Changes to a nanobody against a winged helix-turn-helix protein

The target was a winged helix-turn-helix domain-containing protein from Bacteroidales, possibly just one domain of it.

Target sequence: MNKEEIGLNAGMVWHLLSDNAKWSYRTLKEKAGLGDRELGAALGWLAREDKIEIHQEGDELYVSLGINIFIG

Starting nanobody, numbered sequentially along the chain: QVQLQESGGGLVQAGGSLRLSCAASGSTSGIAREDWDRQAPGKQRELVATISVGGYTRYADSVKGRFTISRDNAKNTVYLQMNSLKPEDTAVYYCNALVAISFHIFETYWGQGTQVTVSS

The complexes described here were modelled, and every binding outcome is a prediction drawn from them rather than a measurement.

The first mutant was G30R+L98M+F103D. In the binder's CDR1, G30 had grazed the target's L8. In CDR3, L98 had rested on the target's M12, and F103 had lain against A10, G11, W45, L46 and K51. Predicted affinity was higher, and this became the baseline. R30 still only grazed L8, M98 stayed on M12, and D103 merely brushed G11, while the binder's R33 gained a contact with M12. A flexible methionine may have fitted better around M12, but with three changes at once, none could take the credit.

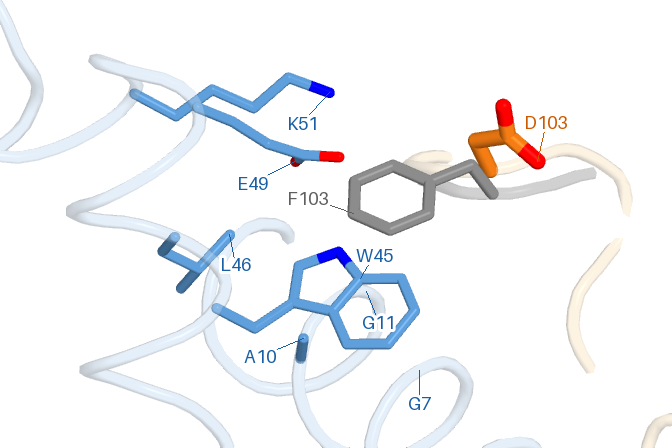
F103D beside the target's G11, W45, L46 and K51, with the old side chain in gray, the new one in orange and target residues in blue. In every panel, a dashed line is a polar contact in that particular model; the text goes by what most predictions agree on, which may be fewer bonds.

Next came S52T in CDR2, where the serine had formed a hydrogen bond with the target's E38. The modelled interface deteriorated, so serine stayed. The threonine leaned on the target's L34 and no longer bonded to E38. Threonine also has a hydroxyl, but its extra methyl group may have forced a less useful orientation in a tight spot.

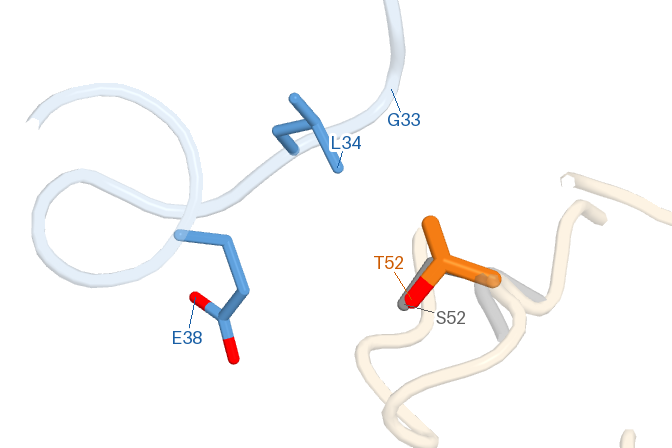
S52T with the target's G33, L34 and E38.

R58T replaced a CDR2 arginine that had been hydrogen bonded to the backbone of the target's E30. The modelled interface improved, and T58 joined the baseline. The threonine gave up that bond and settled against G33 in a target loop. Glycine leaves the backbone exposed, and a short side chain could plausibly sit there at less cost than a long, mobile arginine.

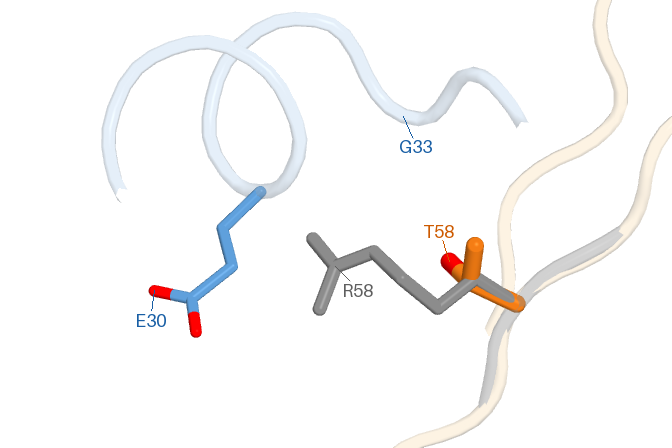
R58T with the target's E30 and G33.

The following mutant was R30K+S52P+F106L. In the current baseline, R30 had skimmed the target's L8, S52 had only light contact with G33 and L34, and F106 in CDR3 had covered G11, M12 and H15. Predicted affinity fell sharply, and the set was dropped. K30 and L106 touched the same residues as their predecessors, P52 pressed on L34, and the binder's A32 lost contact with M12. Proline restricts the backbone and might have distorted CDR2, but this mutant could not separate the causes.

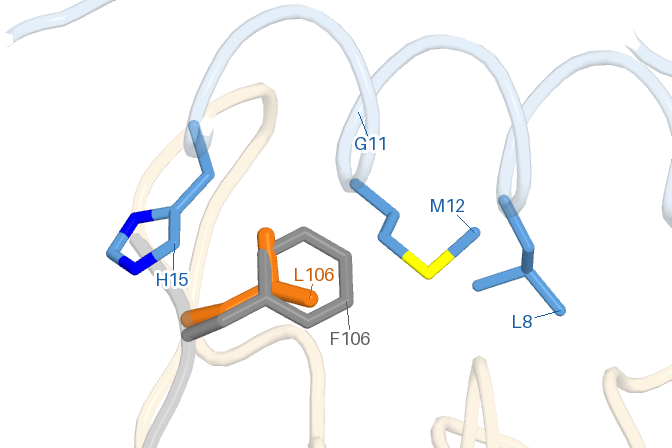
F106L, one of the three changes, with the target's L8, G11, M12 and H15.

F106L was then made alone, again replacing the ring that lay over the target's G11, M12 and H15. Predicted affinity was essentially unchanged, and the baseline kept F106. Leucine covered the same stretch of helix, so a nonpolar side chain seemed sufficient, aromatic or not. The binder's A32 again lost M12, this time without evident cost. The previous drop therefore probably involved R30K, S52P or the way the changes combined.

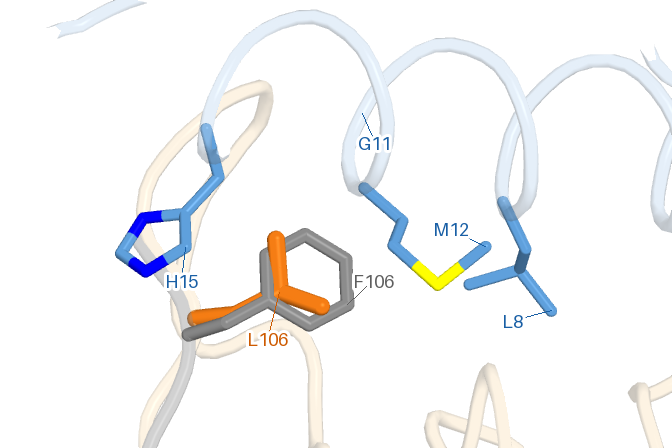
F106L as a single change, with the target's L8, G11, M12 and H15.

G54K put a long, positively charged side chain on a CDR2 glycine that had just reached the target's E5. Predicted affinity was much lower, and the change was discarded. The model gave no reliable placement of the binder, so there were no new contacts to interpret. Lysine might seem a natural partner for a glutamate, but there may have been no room for it, or the loop may have needed glycine's flexibility.

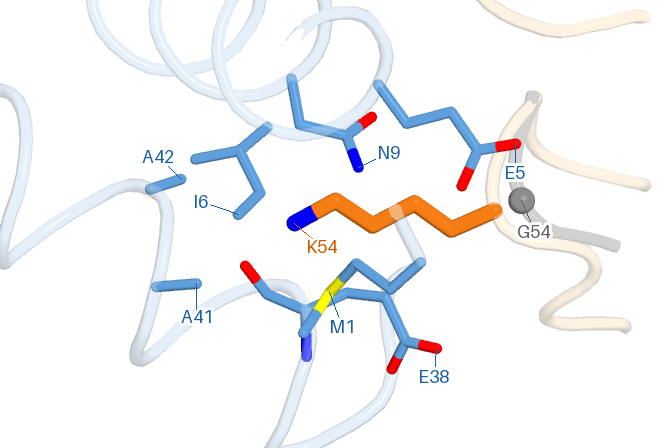
G54K laid onto the baseline's pose, with target residues including E5, N9 and E38.

G54V tried a shorter, nonpolar side chain at the same position beside the target's E5. The modelled interface deteriorated, and glycine was retained. Valine touched the target's M1, E5 and E38, and the binder's F106 picked up L8, so more contact did not mean a better design. Since two very different side chains both did worse, the likeliest reading was that this position needed glycine's small size or backbone freedom.

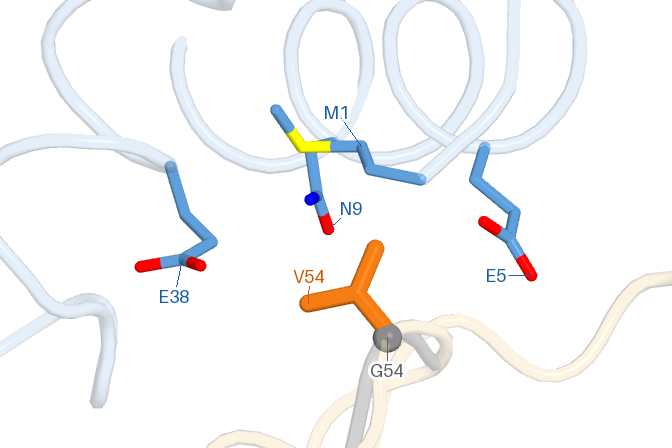
G54V with the target's M1, E5, N9 and E38.

Y56F removed the hydroxyl from a CDR2 tyrosine that had stretched across the target's G33, L34, G35 and E38. The modelled interface was about as good as before, and Y56 remained. Phenylalanine lost E38 but still lay along G33, L34 and G35. This suggested that the useful part was the flat ring against the glycine-rich loop, with the hydroxyl adding little.

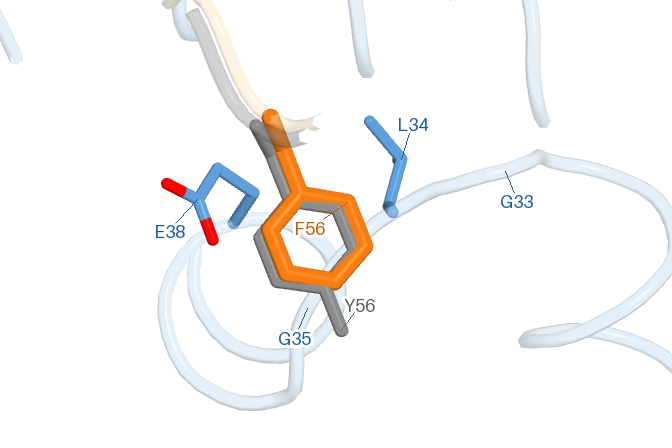
Y56F with the target's G33, L34, G35 and E38.

In CDR3, H104Y replaced a histidine that had touched the target's W14 and K51 and formed a hydrogen bond with K51. Predicted affinity rose, and Y104 was carried forward. The tyrosine stayed against W14 and K51, extended to G11, and made its hydrogen bond to E49 instead. The larger ring probably filled the space beside the tryptophan more fully, while its hydroxyl could reach the glutamate.

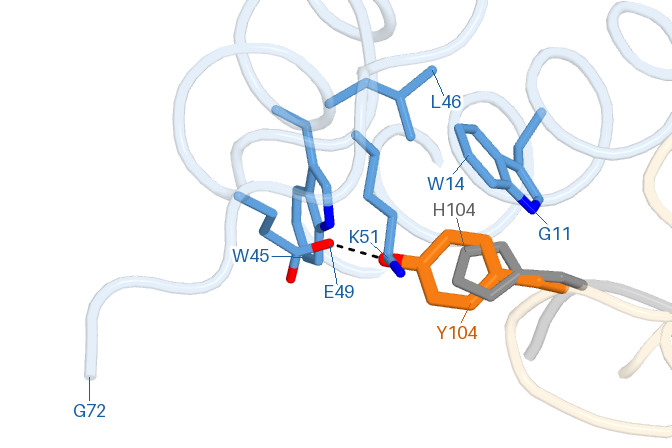
H104Y with target residues including G11, W14, E49 and K51.

Then came V53N+Y56L+Y104D. In CDR2, V53 had rested on the target's E5 and Y56 on the loop from G33 to G35, while Y104 had met G11, W14 and K51 and bonded to E49. The modelled interface deteriorated severely, and the baseline stood. No trustworthy pose emerged. The mutant had removed aromatic rings from both binding patches, made a nonpolar position polar, and possibly put a negative charge near E49. Any of these could have contributed.

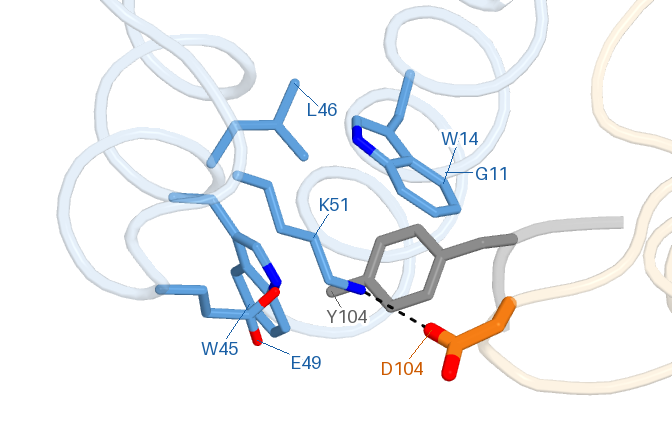
Y104D, one of the three changes, with target residues including G11, W14, E49 and K51.

Y104W exchanged that same tyrosine, with its contacts to the target's G11, W14 and K51 and its bond to E49, for a bigger ring system. Predicted affinity held about level, so Y104 stayed. Tryptophan lay against G11, W14, L46, E49 and K51 but made no hydrogen bond. Broader coverage may have offset the missing bond, or the bond may have mattered less than having a large aromatic group here.

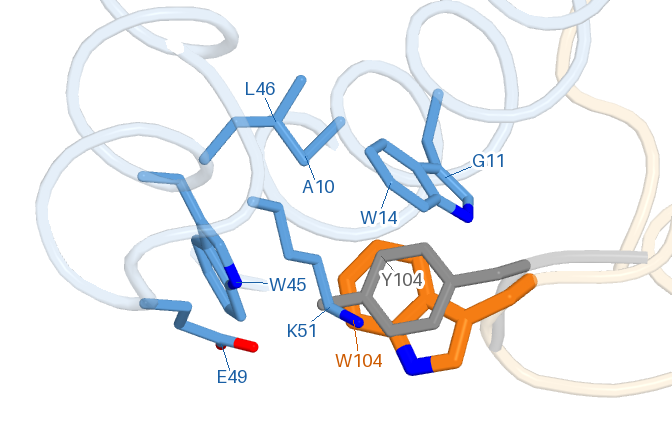
Y104W with target residues including G11, W14, L46, E49 and K51.

A32I enlarged a CDR1 alanine that had sat against L8 and M12 on the target's first helix. A large drop in predicted affinity followed, and alanine was kept. Isoleucine touched the same residues, so the contacts alone did not explain the loss. A bulky, branched side chain may have held the binder away from a helix that alanine allowed it to approach closely.

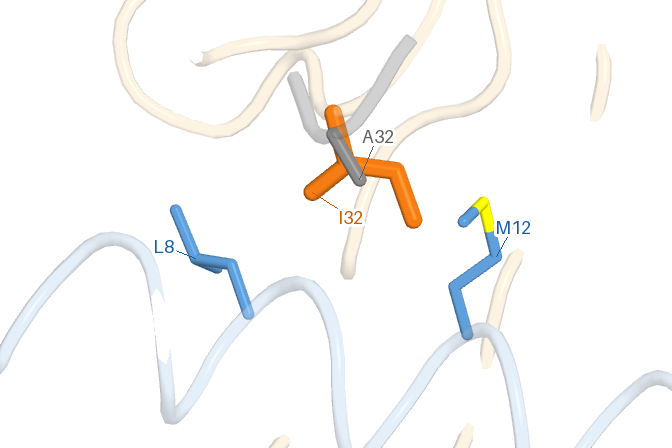
A32I in the binder, with the target's L8 and M12.

D103F restored the original CDR3 phenylalanine in place of an aspartate that had only brushed the target's G11. The modelled interface neither improved nor deteriorated appreciably, and D103 remained in the baseline. The ring contacted G7, G11 and W45, to no clear benefit. Position 103 thus appeared tolerant. The first mutant's gain may have owed more to G30R or L98M, although the binder had changed elsewhere since then.

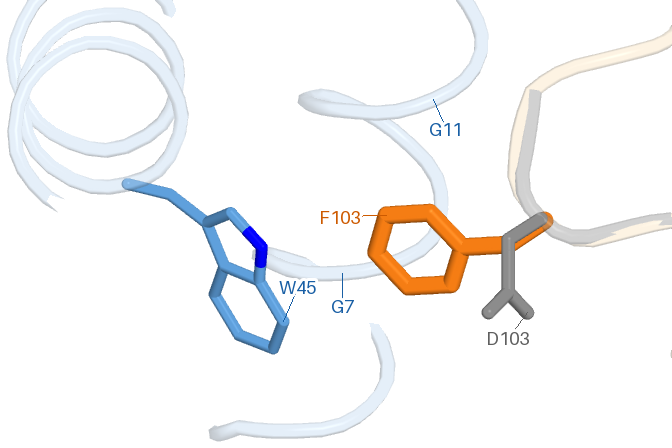
D103F with the target's G7, G11 and W45.

T50S trimmed a methyl group from a CDR2 threonine that had made only glancing contact with the target's G33. Predicted affinity hardly moved, and T50 was retained. Serine made the same faint contact, as might be expected of a residue at the rim of the interface.

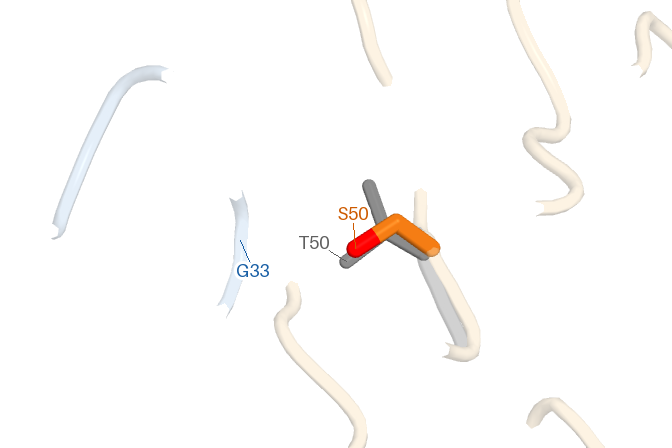
T50S with the target's G33.

T50Q placed a longer polar side chain at that position, where threonine had skimmed the target's G33. Here the modelled interface came out much the same, leaving the baseline as it was. Glutamine lightly touched E30 and G33. Elsewhere, the binder's R33 gained contact with the target's A32, and its M98 with the target's L16. These additions brought no clear advantage, and position 50 seemed to accept short and long polar residues alike.

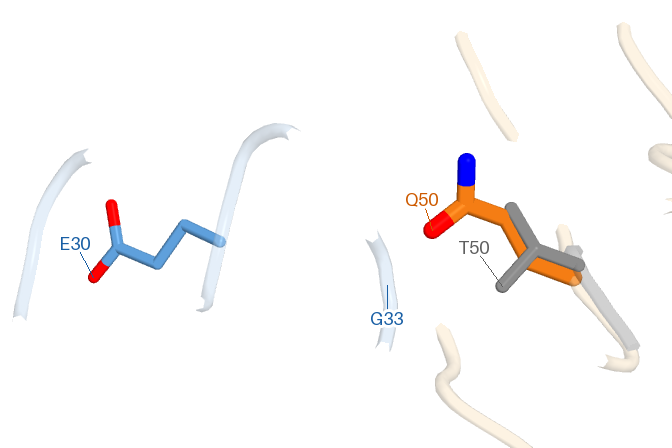
T50Q with the target's E30 and G33.

A32N put a polar amide in place of the binder's alanine against the target's L8 and M12. Predicted affinity was far lower, and the change was rejected. Asparagine kept contact with M12 and even formed a hydrogen bond to the backbone of L8. With nonpolar isoleucine and polar asparagine both faring so poorly, size was the most plausible common cause, and the new bond did not compensate.

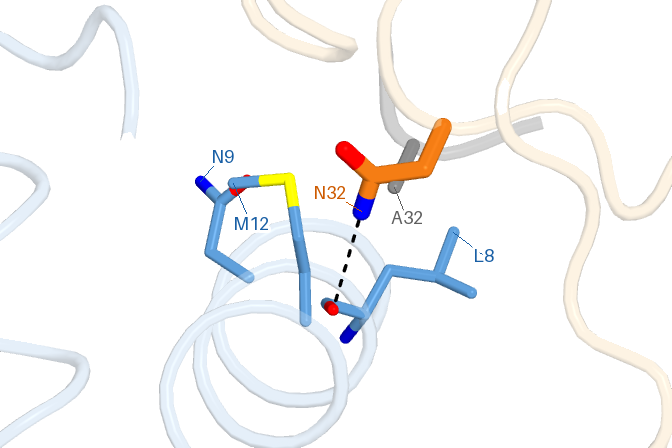
A32N in the binder, with the target's L8, N9 and M12.

The best design overall was the baseline carrying G30R+R58T+L98M+F103D+H104Y. Its predicted affinity was much higher than that of the starting nanobody, and its interface was modelled with confidence.

Final sequence: QVQLQESGGGLVQAGGSLRLSCAASGSTSRIAREDWDRQAPGKQRELVATISVGGYTTYADSVKGRFTISRDNAKNTVYLQMNSLKPEDTAVYYCNAMVAISDYIFETYWGQGTQVTVSS

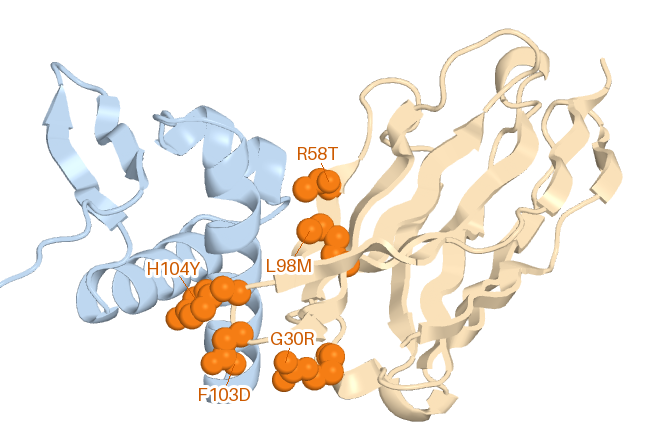
The whole final complex, with the target in pale blue, the binder in pale orange and the side chains that differ from the start as orange spheres.

Taken together, the predictions favored a binder that fitted closely against two patches. On the target's helical patch, they favored a small alanine at binder position 32 against L8 and M12, a phenylalanine or leucine at 106 over G11, M12 and H15, and a large aromatic, tyrosine or tryptophan, at 104 beside W14, E49 and K51. The binder's M98 also lay on M12 and its V53 on E5, though neither position was tested alone.

Along the target's loop from G33 to G35, the predictions favored a ring at binder position 56, with or without a hydroxyl, and a short threonine over arginine at 58. The binder's R33, which was never changed, bridged the patches by touching M12 and hydrogen bonding to the backbone of the target's K31 and A32. Binder positions 50 and 103 tolerated the alternatives tried. What the predictions argued against was enlarging the binder's A32, giving G54 a side chain or replacing S52, even when the replacement brought new contacts.